Student: The target is an SDR family NAD(P)-dependent oxidoreductase from Actinomycetota: MNAIETEYEVDVTVAMQTNGCGRPSASPVRQDAVAIVTGGSVGAGREIARELARWDWAIVVVYLEHQRTIEATVAEILAAEGKIVAVRADLADDLDVRRLFRESGAAFGGVDVVVHTTAESPSLLYQYAAHHVRPLGLIVSVAPADRVTPGVAHHLRERGISAGSASPEGVLAFLNKWRQHVC

The starting design is a 90-residue minibinder: MRAIIFKNRESGRPVAFVYDPETGVIRPLANELGMRPRRSPRGVRVTYLDPRTMRPLREEEMTLEEFVEELRERGYEVEMRELRDPRRRR

Here is the predicted structure of the unmutated complex.
């Protein structure tokens, strides 16, 4: 049994790394983090993308269908002077997920956070995130049923990447706590 | 490649991005072409930027039609759409 529904069990690696965050050194990494947000055209993913952009994070929204809707989301965020690109990806397609991370790197230099908001299996997403998310990064999913394989879990832990889950309503509070605690 | 320009009917602020139909990537016009449009009395004030550094290089004022024609001269299909003011939905 895990505490997926009410508590964020973010394994913040601050205690597992050198504790350089004991004194806030004004590290700007979390203030301008890069986040991939799946399901960005409607619902929780759209709302999360909007708020993260208001935090001045750079956003990569992922979509597969509903191109007109994703275009509207991008336009709204750009009109508010947010930083956003969109990438089409079928999360069950290895080449699409590889391209997602390549485009994220090309657009913003790297990825700090992955937020998975749809019911699609995050298996490939986690596999690529284990290699592409920066150390001390975060992966959060609103789909708590899928387990990370032992091999992927090992890679995440070695890089200090936290993984967890939250309700759709709780993701922003979780991310806000995470960005404050990491430094 | 397509360039899509959104106008907000209430504010008139243009927002533009490019869309690559082969990859499905959507990028702001400023990041792809170094052109940032803003509203002006004549129509559009375009800040030209270095796309890598985002440093402003110069500005020009033009009509919306002149802005569209420049994009077409660069080889883009241009589509114009309307963006609703978000504050009206609340």

Where do they meet?

Tutor: The binder's sheet lies across the target helix spanning Gln67 to Ala79, and its third strand pairs with the target strand at Ala86 and Arg88. The structures are predicted, and every verdict on binding is computed from them rather than measured.

Student: Take that design as the baseline. Binder Arg13 hydrogen-bonds to the backbone of target Ala79, and Ile26 rests against target Val74 and Ala86. What does R13V/I26V do?

Tutor: The modelled interaction gets weaker. Val13 makes no lasting contact, while Val26 keeps the same partners. The lost bond or the smaller side chain at 26 could be responsible.

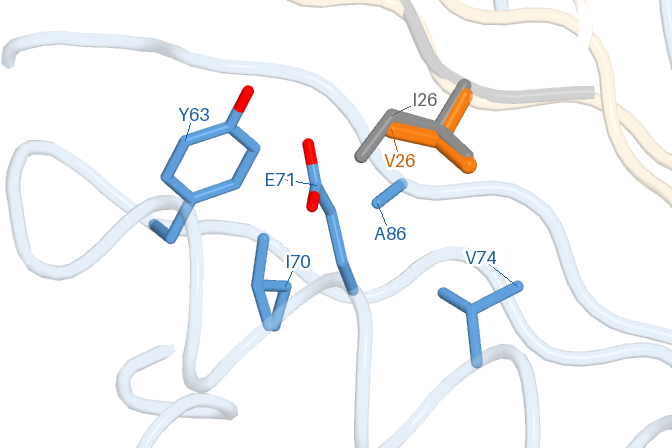
I26V near target Val74 and Ala86, with the old side chain gray, the new one orange and target residues blue. These views use one predicted model apiece and draw its polar contacts as dashes; a bond that most other predictions lack is treated as absent in the text.

Student: What about A16V/I26A? Binder Ala16 only grazes target Leu78, and Ile26 sits on the pairing strand.

Tutor: Predicted affinity is lower. Val16 has no stable partner, and Ala26 keeps its backbone bond to target Ala86 but loses the side-chain packing. That suggests strand pairing benefits from nonpolar bulk, though neither substitution is isolated.

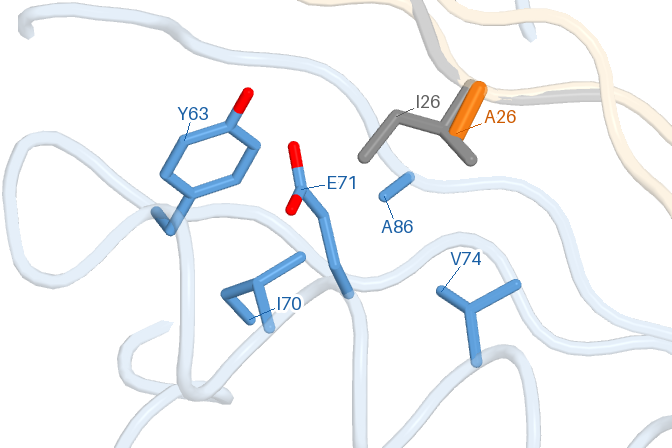
I26A beside target Val74 and Ala86.

Student: On the binder's seventh strand, Glu79 forms a salt bridge with target Arg68. Arg81 forms one with target Glu71 while lying against Arg68. How does E79D/R81W fare?

Tutor: It is predicted to be tolerated, without displacing the baseline. Both bridges go, and Trp81 leans on target Arg68. Removing the repulsion between the arginines may offset the loss.

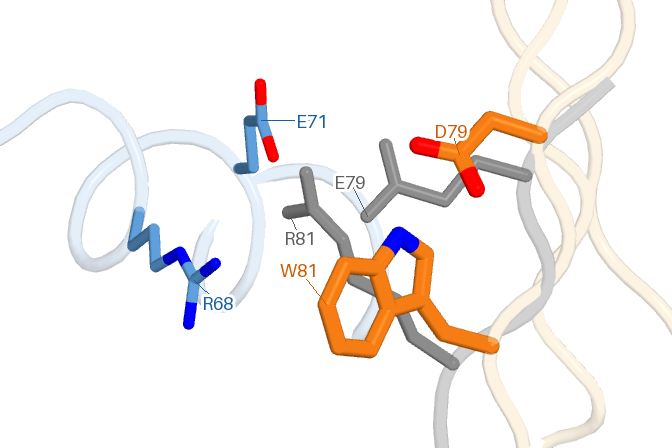
E79D and R81W with target Arg68 and Glu71.

Student: And V15E/P28Q? Binder Val15, on the second strand, covers target Ala75, Leu78 and Ala79, and Pro28 also meets that leucine.

Tutor: The predicted effect is negative. Both new side chains hydrogen-bond to the target backbone, but Glu15 loses target Ala75 and Leu78. A carboxylate, costly to strip of water, probably suits this nonpolar patch poorly.

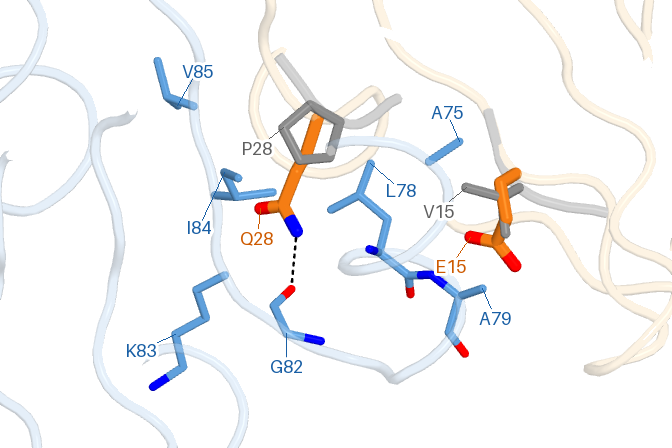
V15E and P28Q near target Ala75, Leu78, Ala79 and Gly82.

Student: Asn8, on the binder's first strand, has no consistent target contact. What happens with N8F?

Tutor: The modelled interaction gets much stronger, and this variant becomes the baseline. Phe8 lies over target Ala75, Glu76 and Ala79. The small alanines likely let the ring settle close to the helix and bury nonpolar surface.

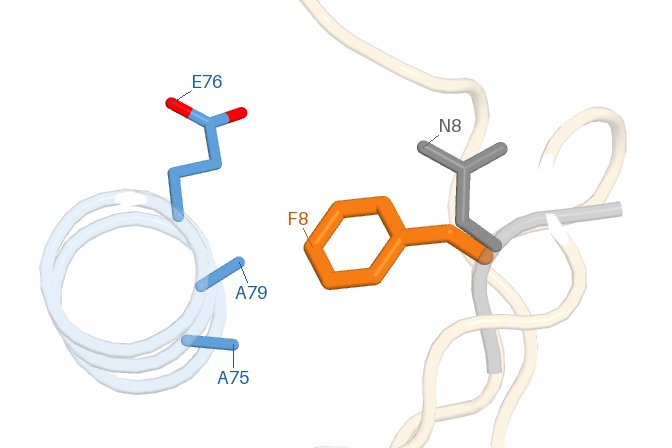
N8F with target Ala75, Glu76 and Ala79.

Student: Binder Ile4 brushes target Glu71, and Ile26 now touches target Tyr63 as well as Val74 and Ala86. What of I4Y/I26V?

Tutor: That variant is less likely to bind, by the model. Tyr4 rests on target Glu71, but Val26 misses Tyr63, and the salt bridge to target Arg68 disappears. Shortening residue 26 again accompanies a setback, though always alongside another substitution.

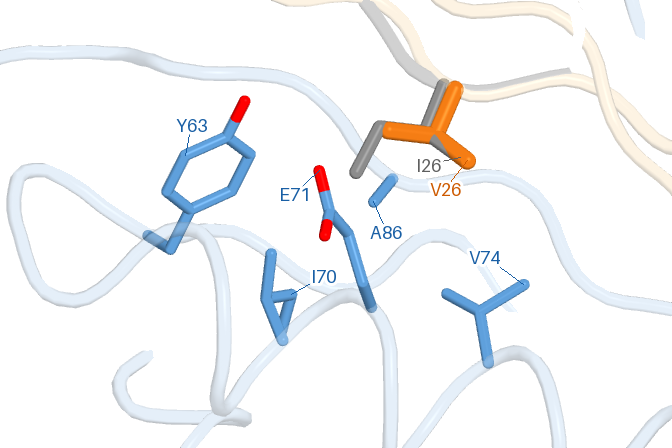
I26V among target Tyr63, Val74 and Ala86.

Student: How about A3V/R13K? Binder Ala3 makes no regular target contact, while Arg13 currently lies against target Ala79.

Tutor: Predicted affinity is higher, so both substitutions join the baseline. Lys13 touches target Ala79 and hydrogen-bonds to its backbone, where carbonyls near a helix end can welcome a positive donor. Val3 stays off the target, but could contribute through the binder's fold.

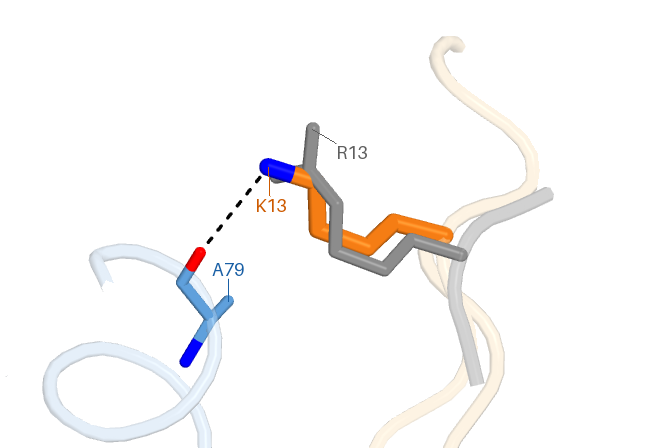
R13K next to target Ala79.

Student: Binder Phe8 and Val15 share the patch around target Ala75 and Ala79. What follows from F8V/V15L?

Tutor: The predicted effect is strongly negative. Val8 scarcely reaches target Ala79, and Leu15 keeps target Leu78 and Ala79 but loses Ala75. Both replacements are hydrophobic, so reach and shape seem to matter too.

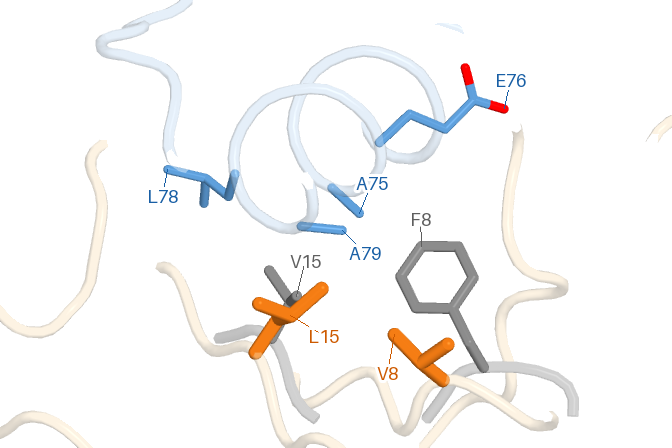
F8V and V15L facing target Ala75, Glu76, Leu78 and Ala79.

Student: Binder Arg81 contacts target Arg68 and Glu71, and Leu83 sits on target Ala72. What does R81K/L83F give?

Tutor: A weaker modelled interaction. Lys81 retains the bridge to target Glu71 but leaves Arg68, and Phe83 finds no new partner. The lost packing may matter, since tryptophan at 81 preserves it, or the ring at 83 may fit less well.

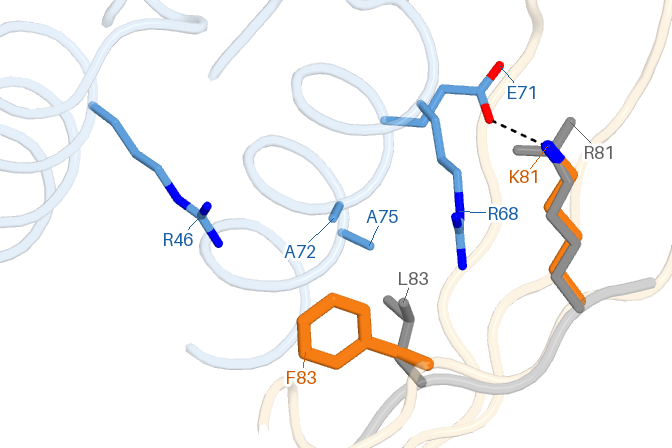
R81K and L83F near target Arg68, Glu71 and Ala72.

Student: Glu73, in the binder's second helix, doesn't engage the target. Does E73R matter?

Tutor: Predicted affinity is essentially unchanged, and the baseline stays. Arg73 also lacks a partner, so the charge reversal is probably too remote to count.

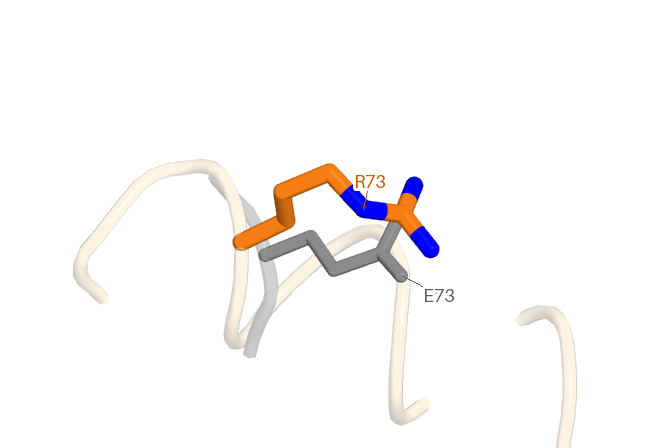
E73R, with no target residue close enough to draw.

Student: Binder Phe17 spans target Glu71, Val74 and Leu78, and Tyr19 hydrogen-bonds to target Gln67. What about F17H/Y19A?

Tutor: The predicted effect is neutral, and the pair isn't kept. Ala19 loses contact, while His17 touches target Glu71 and Val74 and bonds to the Glu71 backbone. Gains elsewhere, including a salt bridge from binder Arg2 to that glutamate, may compensate.

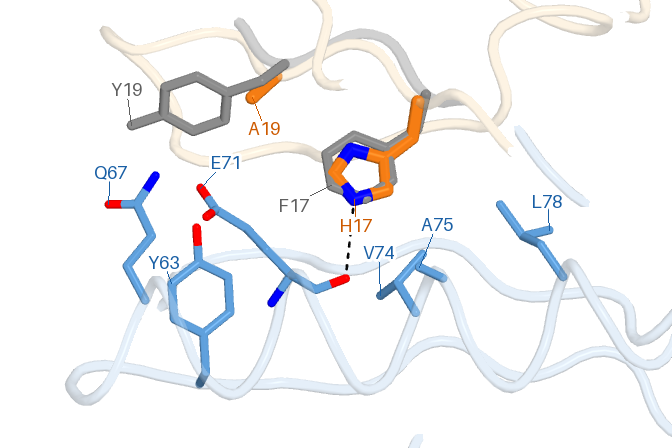
F17H and Y19A with target Gln67, Glu71, Val74 and Leu78.

Student: And F6R/G24Y? Binder Phe6 lies on target Glu71 and Ala75, and the Gly24 backbone bonds to target Tyr63 and Arg88.

Tutor: This is predicted to be severely damaging. The binder can no longer be placed reliably, so there are no contacts to interpret. Tyrosine might crowd the strand pairing, or arginine might spoil the packing against the helix.

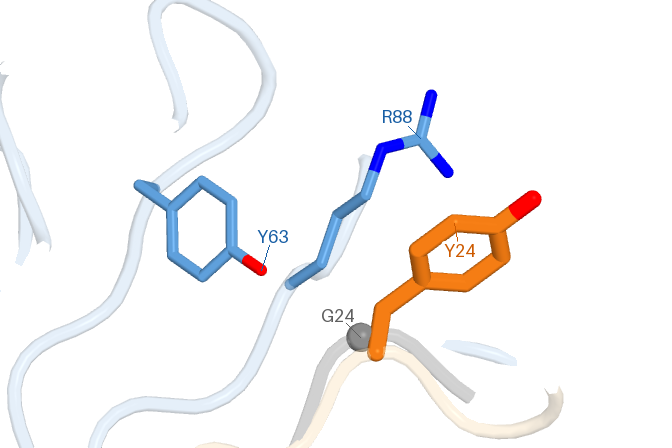
G24Y beside target Tyr63 and Arg88.

Student: Thr23, in a binder loop, skims target Arg88 and Arg99. How does T23Q do?

Tutor: The modelled interaction holds about level, and threonine stays. The Gln23 backbone bonds to target Arg99 while binder Glu22 loses its backbone bond to target Arg88, plausibly an even trade.

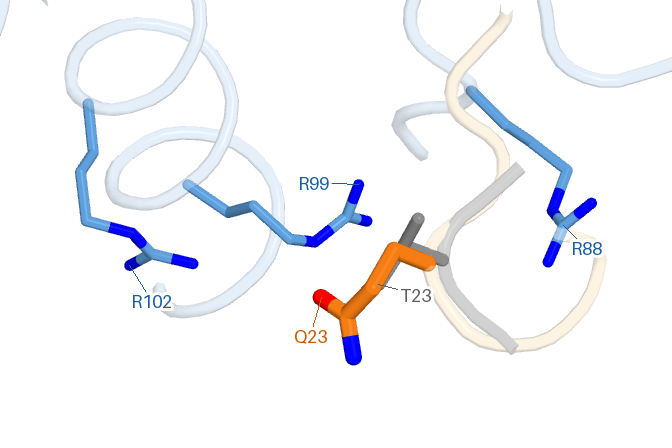
T23Q near target Arg88, Arg99 and Arg102.

Student: Consider F17I/E32V. Binder Phe17 meets target Glu71, Val74 and Leu78, whereas Glu32, in the binder's first helix, has no settled target contact.

Tutor: The pair is predicted to be advantageous and becomes the baseline. Ile17 touches only target Glu71, and Val32 remains uninvolved. However, binder Phe6, Tyr19 and Ile26 gain contacts with target Ala72, Arg88 and Tyr63, respectively. A smaller residue at 17 may let the sheet seat better, though Val32 could help indirectly.

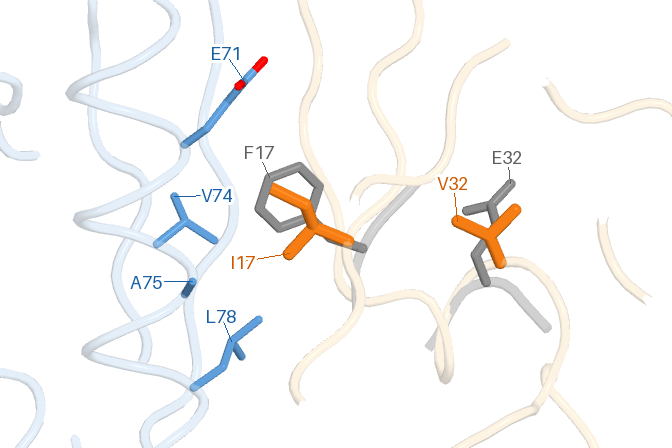
F17I and E32V, with target Glu71, Val74, Ala75 and Leu78.

Student: With binder Ile17 against target Glu71, what does I17R do?

Tutor: Predicted affinity is far lower. Arg17 bonds to the backbone of target Glu71 and stretches over Val74, Ala75 and Leu78 without forming a salt bridge. It probably buries an unpaired charge, and binder Phe6 and Arg81 lose contacts too.

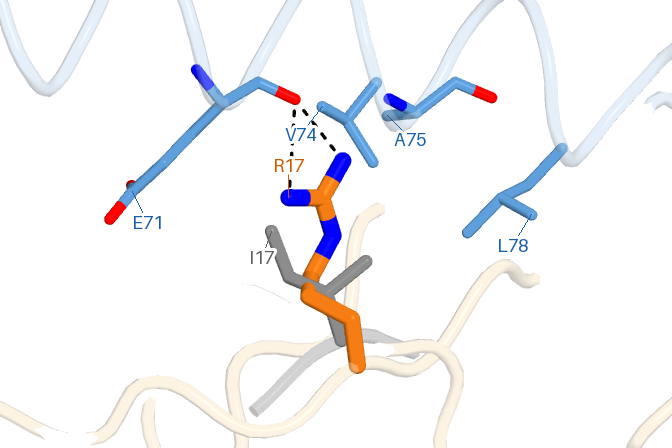
I17R alongside target Glu71, Val74, Ala75 and Leu78.

Student: What about V15F/Y19Q? Binder Val15 covers target Ala75, Leu78 and Ala79, and Tyr19 bonds to target Gln67 and Arg88.

Tutor: By the model, this variant is much less likely to bind. Phe15 misses target Leu78, Gln19 loses both bonds, and binder Phe8 comes off target Ala75. Since an earlier variant tolerates losing Tyr19, crowding at 15 is plausible, though the baseline has changed since then.

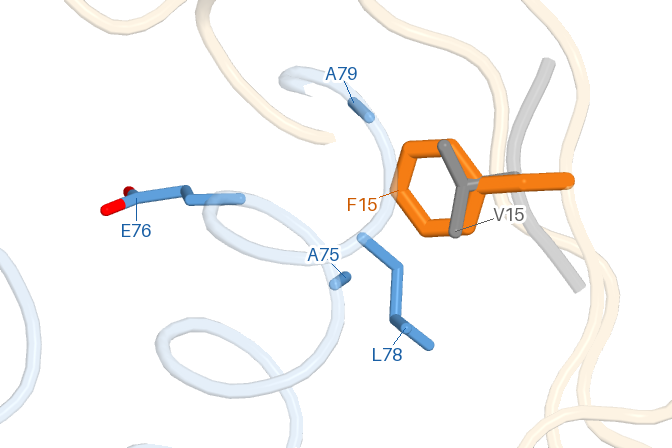
V15F facing target Ala75, Glu76, Leu78 and Ala79.

Student: Binder Glu22, in the loop, only just reaches target Arg88. And E22K?

Tutor: It is predicted to be tolerated, with no gain to carry forward. Lys22 has no persistent contact, suggesting that this side chain contributes little.

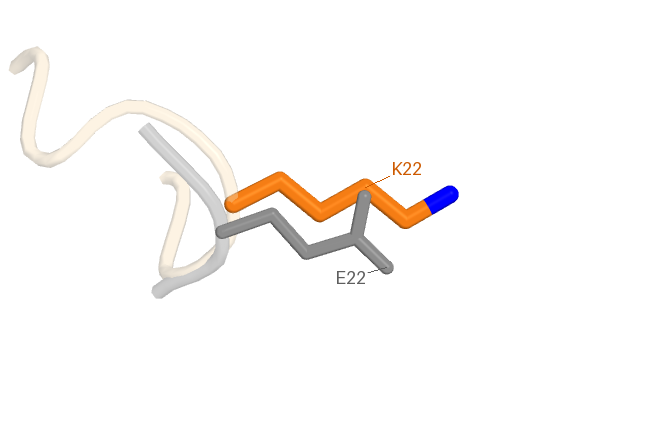
E22K, with no target residue near enough to show.

Student: Which design ranks best overall?

Tutor: The one carrying A3V/N8F/R13K/F17I/E32V, with a confidently modelled interface and much higher predicted affinity than the start: MRVIIFKFRESGKPVAIVYDPETGVIRPLANVLGMRPRRSPRGVRVTYLDPRTMRPLREEEMTLEEFVEELRERGYEVEMRELRDPRRRR

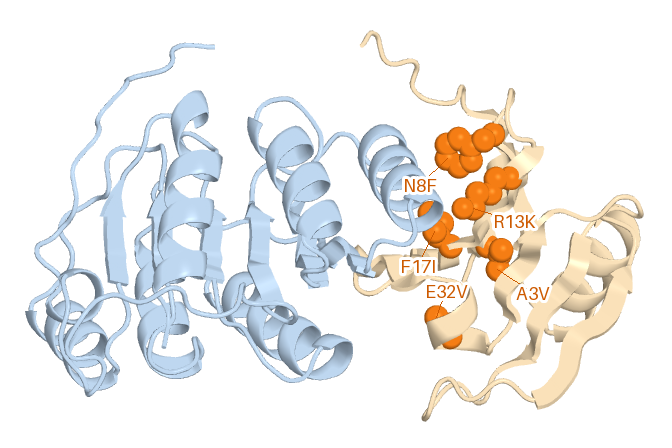
The final complex, with the target pale blue, the binder pale orange and side chains that differ from the start as orange spheres.

Student: So what does this target want from a binder?

Tutor: The predictions favor close nonpolar cover of target Ala75, Leu78 and Ala79. The clearest evidence is for an aromatic ring at binder position 8, accompanied by Phe6 and a compact Val15. Paired substitutions also point to isoleucine at 17, lysine at 13 by the helix end, and Gly24 and Ile26 on the pairing strand. Binder Arg81 serves target Arg68 and Glu71, although its salt bridge appears replaceable, and binder positions 22, 23 and 73 accept the changes tried.

The predictions disfavor arginine at 17 and, with less certainty about individual blame, charge or extra bulk at 15, smaller side chains at 8 or 26, and arginine at 6 combined with a large residue at 24.